User: What surface does this nanobody cover on its target, an ArnR1-like winged helix-turn-helix domain-containing protein from Methanosarcinaceae?

Target: MLEEDDLDHMIMAKPSERERVKMEHEFMHKAASHPVRRQLIKKIGAFGSTKDEIQQDTDIDDKLFKYHTEYLMNGDLLNLVNGKYFLTEKGLELLSNIN

Starting nanobody: EVQLVESGGRLVRTGGSLRLSCAASGDTSGIIAMGWFRQAPGKEREVVAEILSKNNSTWHADFVKGRFTISRDNAKNTVYLQMNSLKPEDTAVYYCAAATLGPDGRREIHWGQGTQVTVSS

The two are predicted to dock like this:
Amino acid sequence: MLEEDDLDHMIMAKPSERERVKMEHEFMHKAASHPVRRQLIKKIGAFGSTKDEIQQDTDIDDKLFKYHTEYLMNGDLLNLVNGKYFLTEKGLELLSNIN
Amino acid sequence: EVQLVESGGRLVRTGGSLRLSCAASGDTSGIIAMGWFRQAPGKEREVVAEILSKNNSTWHADFVKGRFTISRDNAKNTVYLQMNSLKPEDTAVYYCAAATLGPDGRREIHWGQGTQVTVSS
Repeated sequence: MLEEDDLDHMIMAKPSERERVKMEHEFMHKAASHPVRRQLIKKIGAFGSTKDEIQQDTDIDDKLFKYHTEYLMNGDLLNLVNGKYFLTEKGLELLSNIN
Repeated sequence: EVQLVESGGRLVRTGGSLRLSCAASGDTSGIIAMGWFRQAPGKEREVVAEILSKNNSTWHADFVKGRFTISRDNAKNTVYLQMNSLKPEDTAVYYCAAATLGPDGRREIHWGQGTQVTVSS
């Protein structure tokens, strides 16, 4: 259970609003720059995909899959719901820009 | 609600060509993508191609690359699948699909009833 001081410390560690916006823009650009992440985003598509469907016929092993899906999830580009990966609204926007 | 109606499935010989159509109607304003899926007897439904509503970006599965092409009418409510160099392995029920994104961000997938494509030797 978090104490009041622990919560305040977590809040104070957050970047400023300006820093947050800059970090988000840099993150979106960086997310689209990596070939594995571009492949993941395209394979997931607008309809969603399971891990097995995403990895089929690719060179994406479990370590690469885990690293890059967590990268995308941390950036609010990807969600996992009942074993199926779906792009968020931000993720769909990124998909439309990659091509 | 979105309604999808496929047409164009029929019997064709190996090496032949076929064009499938899918008309979307009803509340189409929320459609973010349309696509084609197929399901062969005894197999799971699999994605064939997708097209995004925003910029008409397309994606095709590797097993159909160079042979099948998804496209969209400029009115953006009808999608097509041009299928060339057909093989017996392409025999399946082909389903049109639409993805919608509601105001709360939830993804819904709408399916047509399917159209049968049969490729004979």

Model: It covers a loop, a strand and the C-terminal helix. Numbering each chain sequentially, binder F37, E50, A97, A99 and I109 surround the target's loop residue F47. Binder R107 meets strand residues F86 and L87, while I32, L52 and L101 rest against the helix. All structures and binding outcomes here are predictions, with no measurements behind them.

User: What does L52M/I109M do?

Model: It is predicted to bind worse than the start. In CDR2, M52 keeps target L95 but loses S96, while M109 in CDR3 still meets target F47. Flexible methionines may fit less snugly than the branched originals.

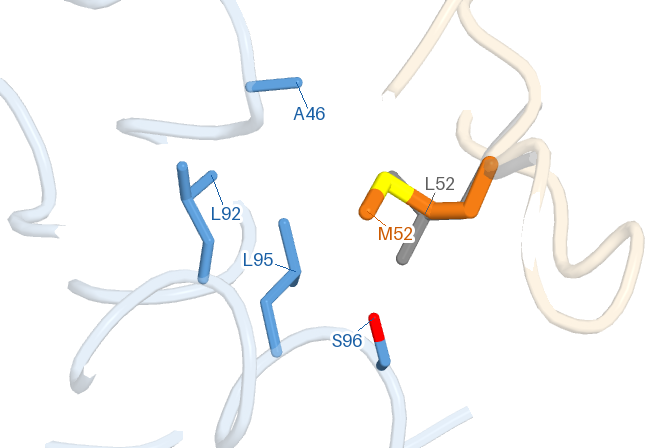
L52M is shown near target L95 and S96, with the old side chain gray, the new one orange and target residues blue. Each close-up shows one of several predicted models, with close polar atoms joined by dashes; a bond that most other predictions lack is treated as absent in the text.

User: And L101Y/R106E, both in CDR3?

Model: This variant is predicted to bind far better and becomes the current lead. Binder position 101 shifts from target E89 to L92, a plausible partner for a ring. Where R106 has no stable contact, E106 lies against target V81 and F86 and hydrogen-bonds to N82. Either replacement could be responsible.

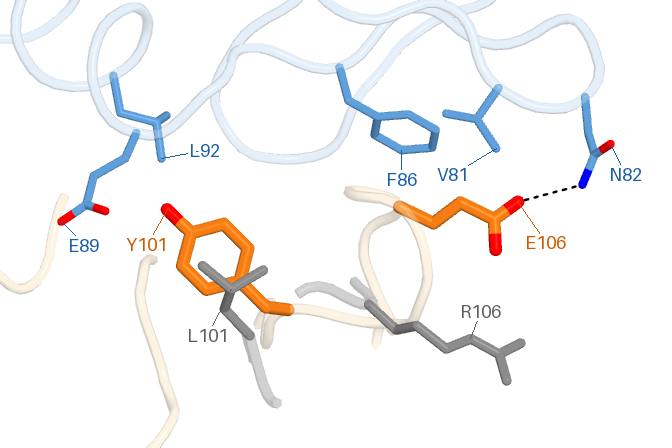
L101Y/R106E is shown near target V81, N82, F86, E89 and L92, with the old binder laid onto the new pose.

User: What about G35H/A99V on that lead?

Model: Predicted binding is far worse, and no reliable complex emerges. Binder G35 in CDR1 grazes target F47, and A99 in CDR3 sits against it, so larger side chains probably take the ring's space.

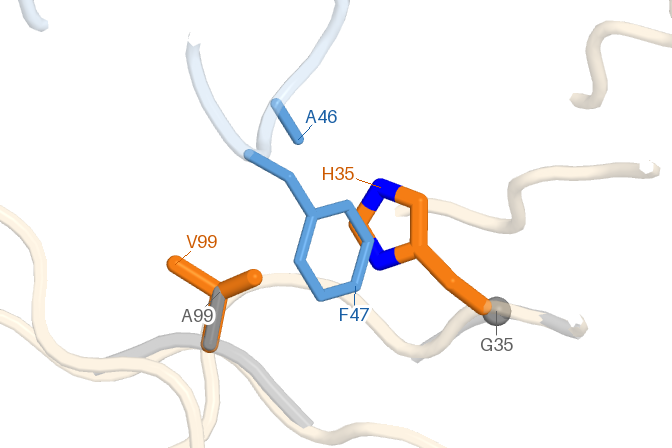
G35H/A99V is laid onto the earlier pose beside target A46 and F47.

User: How does E106V/R107P fare?

Model: It is expected to bind worse. V106 keeps only target V81. P107 still touches target F86 but loses contact with F47 and the backbone hydrogen bonds to A46 and L87, which proline cannot donate.

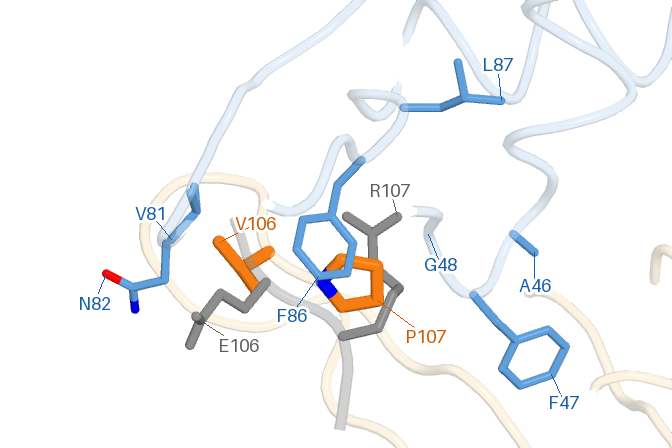
E106V/R107P is shown with target A46, F47, V81, N82, F86 and L87.

User: And E50Y/A97R?

Model: The prediction is far worse binding. In CDR2, Y50 touches more of the target but gives up glutamate's hydrogen bond to the A46 backbone. R97 in CDR3 stays against target F47 yet brings positive charge near target K84, which may repel it.

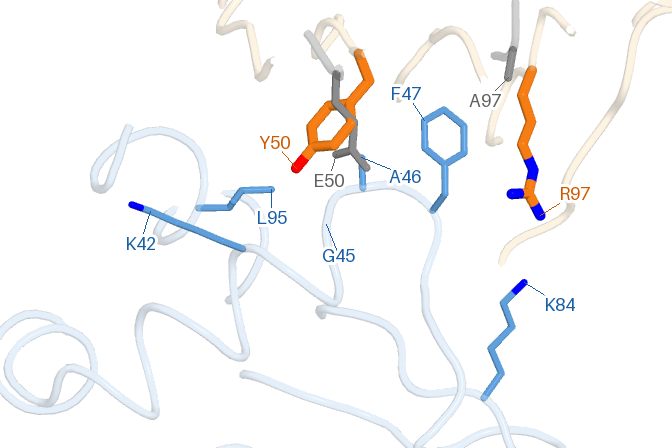
E50Y/A97R appears with target A46, F47, K84 and L95.

User: What happens with Y101F/E106R?

Model: Predicted binding is about the same, so the current lead stays. F101 contacts target E89 as well as L92, and R106 keeps target V81 and F86 without the N82 bond. This variant differs from the start only by L101F, suggesting that a ring at 101 supplies most of the earlier gain.

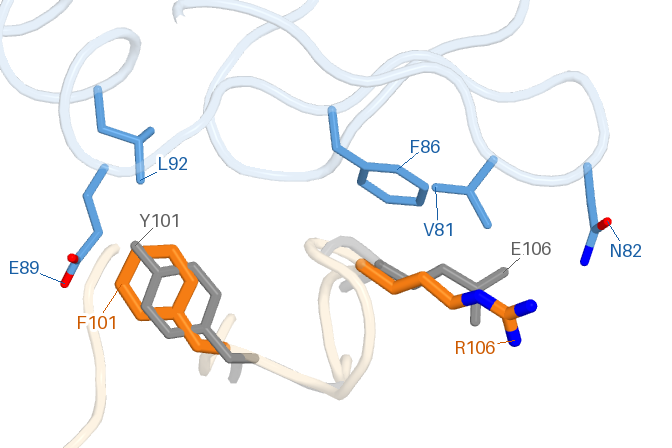
Y101F/E106R is shown with target V81, N82, F86, E89 and L92.

User: And G105R/I109L, in CDR3?

Model: This pair is predicted to bind far worse. G105 only brushes the target, whereas R105 forms a salt bridge with target D76, and L109 stays on F47. However, binder E106 loses target N82 and F86. The loop may need glycine's flexibility, or position 109 may need isoleucine's shape.

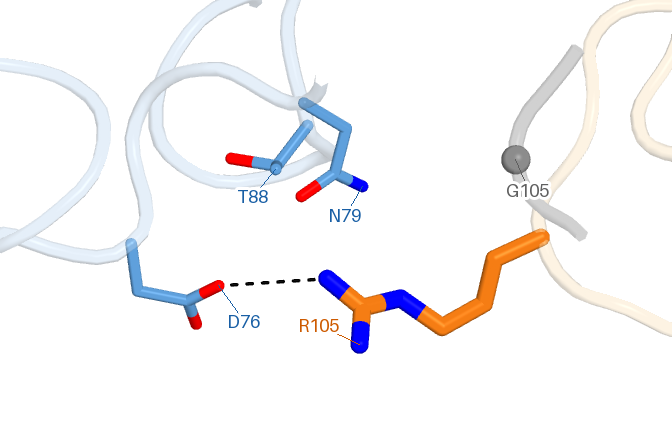
G105R is shown near target D76, N79 and T88.

User: What does G35W/E50F do?

Model: Far worse binding is predicted, with no dependable placement of the binder. Both new rings probably crowd target F47, and phenylalanine cannot reproduce E50's hydrogen bond to target A46.

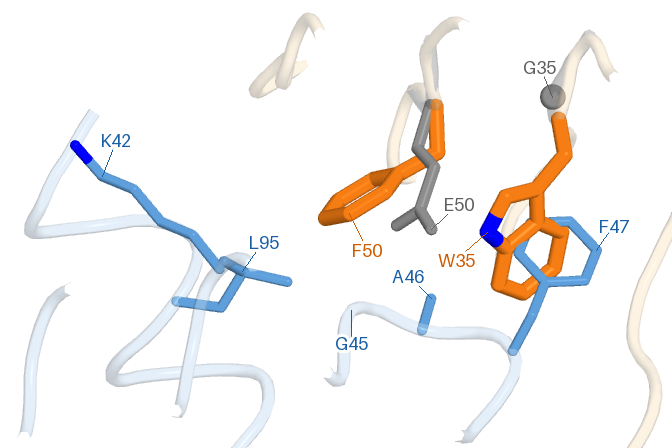
G35W/E50F is laid onto the earlier pose near target G45, A46 and F47.

User: And G35I/R107M?

Model: It is predicted to bind far worse, and its docking is uncertain. Methionine lacks arginine's hydrogen-bonding group. Every variant enlarging binder G35 loses a reliable pose, which suggests crowding at target F47, though each carries another replacement.

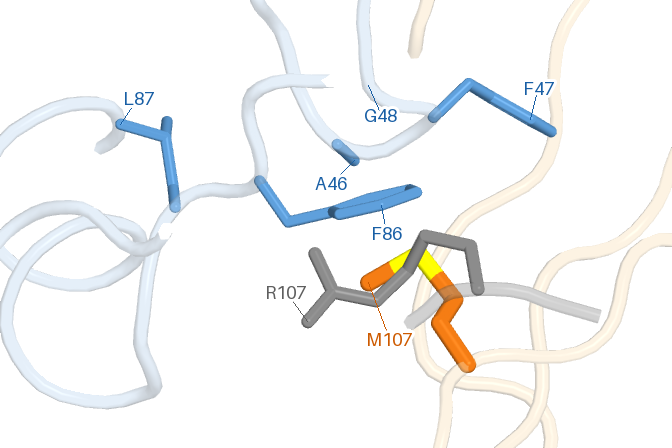
R107M is laid onto the earlier pose beside target A46, F47, F86 and L87.

User: How about T28I/Y101F?

Model: Expected binding is essentially unchanged, and neither replacement is kept. Position 28 in CDR1 makes no lasting contact either way. F101 again meets target E89 and L92, so tyrosine's hydroxyl seems dispensable in this lead.

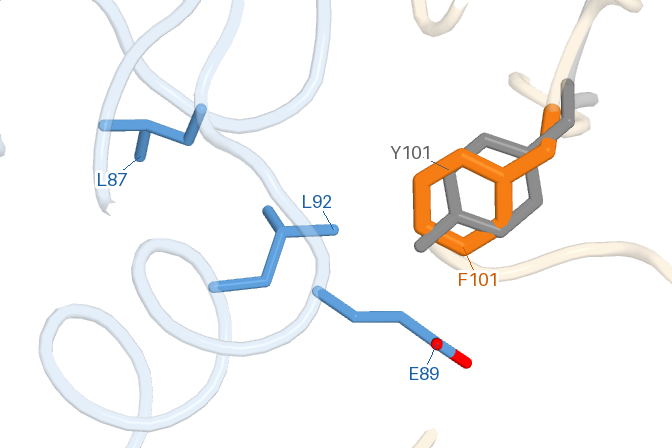
Y101F appears beside target L87, E89 and L92.

User: And A33V/A97L?

Model: The variant is predicted to bind far worse and finds no convincing pose. Binder A33 in CDR1 skims target A46 and F47, while A97 rests on F47. Branched side chains probably overfill this pocket.

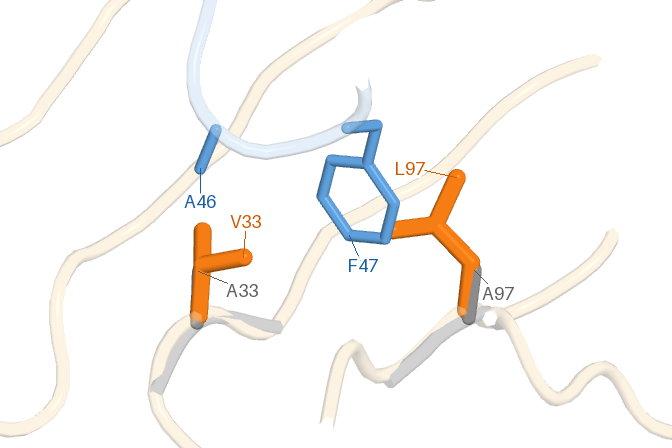
A33V/A97L is laid onto the earlier pose near target A46 and F47.

User: What about M34L/A99I?

Model: Modelled binding is far worse. Position 34 in CDR1 still only grazes target F47, and 99 still presses against it, but binder E106 loses target V81, N82 and F86. Added bulk at 99 may displace CDR3.

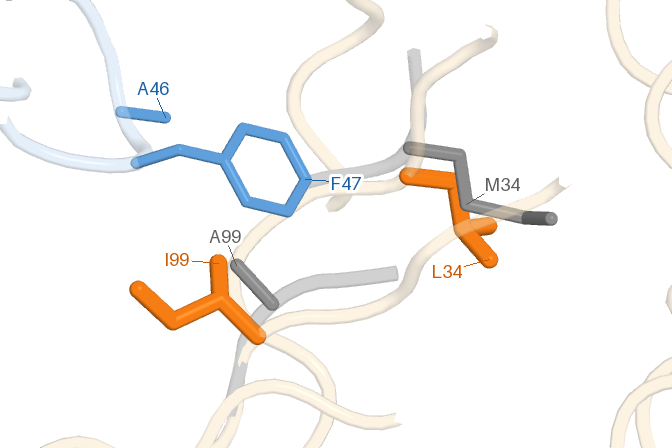
M34L/A99I is shown with target A46 and F47.

User: And E50A/A98V?

Model: It is predicted to bind far worse. A50 loses the hydrogen bond to target A46 and most of its contact with F47, while position 98 in CDR3 remains marginal to the interface. Losing glutamate is a plausible cause, although valine could also disturb the loop's base.

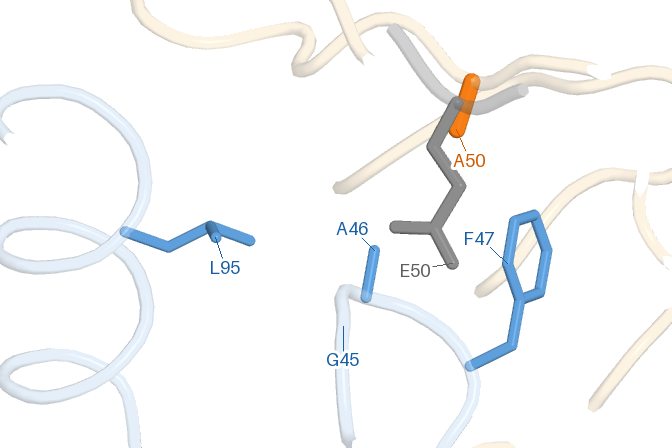
E50A appears with target G45, A46, F47 and L95.

User: How does Y101I/E106R fare?

Model: Far worse, by prediction. Neither position holds a stable target contact any longer. This variant differs from Y101F/E106R only at 101, isolating the advantage of phenylalanine over isoleucine, perhaps through the ring's longer reach toward target L92.

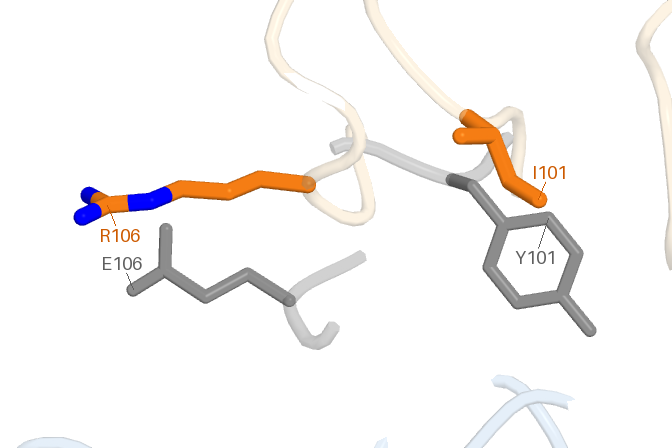
Y101I/E106R is shown with the old binder laid onto the new pose and no target residue close enough to draw.

User: And I32T/R107T?

Model: This variant is predicted to bind better and becomes the current lead. In CDR1, T32 settles against target L92, which I32 only brushes in the previous lead. T107 keeps target F86 but gives up A46, F47 and L87. Meanwhile, binder Y101 gains a hydrogen bond to the target's L87 backbone, and binder A33 closes onto F47. The smaller side chains may let their neighbours sit closer, though their separate effects are unknown.

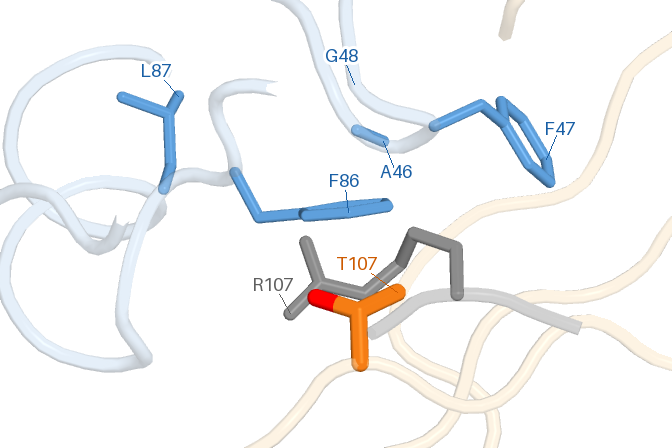
R107T is shown with target A46, F47, F86 and L87.

User: What does N55H/Y101I do?

Model: It is predicted to bind worse than the current lead. In CDR2, H55 loses asparagine's hydrogen bond to the target's S96 backbone. I101 keeps target E89 but loses L92 and tyrosine's bonds to the L87 and T88 backbone. Both losses may contribute.

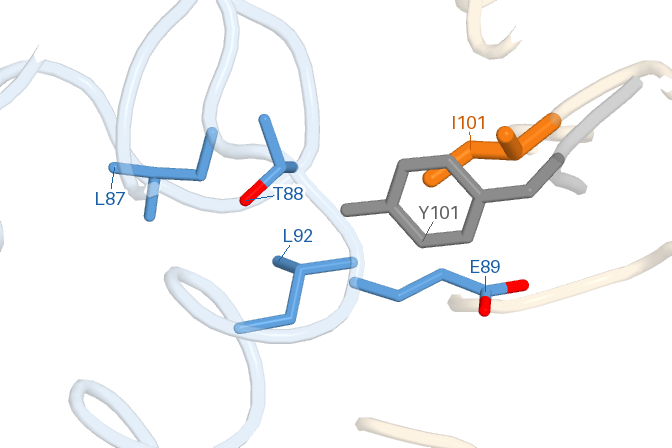
Y101I appears with target L87, T88, E89 and L92.

User: Which design comes out best overall?

Model: The one carrying I32T/L101Y/R106E/R107T, which is predicted to bind far better than the start, with a confidently modelled interface.

Final nanobody: EVQLVESGGRLVRTGGSLRLSCAASGDTSGITAMGWFRQAPGKEREVVAEILSKNNSTWHADFVKGRFTISRDNAKNTVYLQMNSLKPEDTAVYYCAAATYGPDGETEIHWGQGTQVTVSS

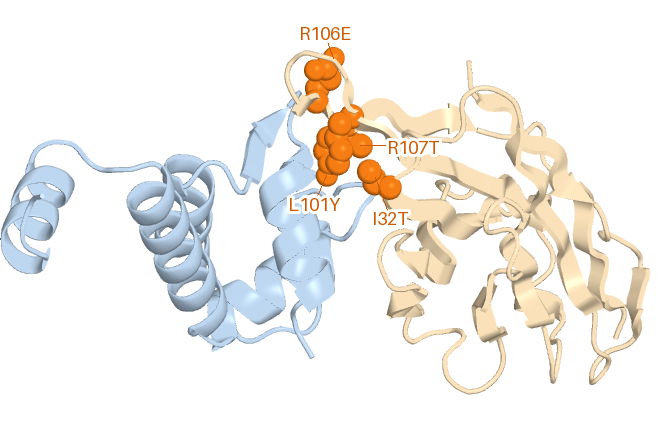
The final complex shows the target in pale blue, the binder in pale orange and side chains that differ from the start as orange spheres.

User: What does this target want from a binder?

Model: The predictions favor a pocket for target F47, lined by binder A33, F37, E50, A97, A99 and I109, with E50 also bonding to the target's A46 backbone. They favor an aromatic residue at binder 101 against target L92; in the final design, tyrosine also bonds to the target backbone at L87 and T88.

Along the helix, binder T32 meets target L92, L52 covers L95 and S96, N55 bonds to S96, and K54 forms a salt bridge with E93. Threonine at binder 107 suits target F86 when paired with T32, while the charge at binder 106 appears less important.

The predictions argue against enlarging binder positions 33, 35, 97 or 99, replacing E50, or putting isoleucine at 101, although most of that evidence comes from paired replacements. Around target F47, leaving room appears more valuable than adding hydrophobic bulk.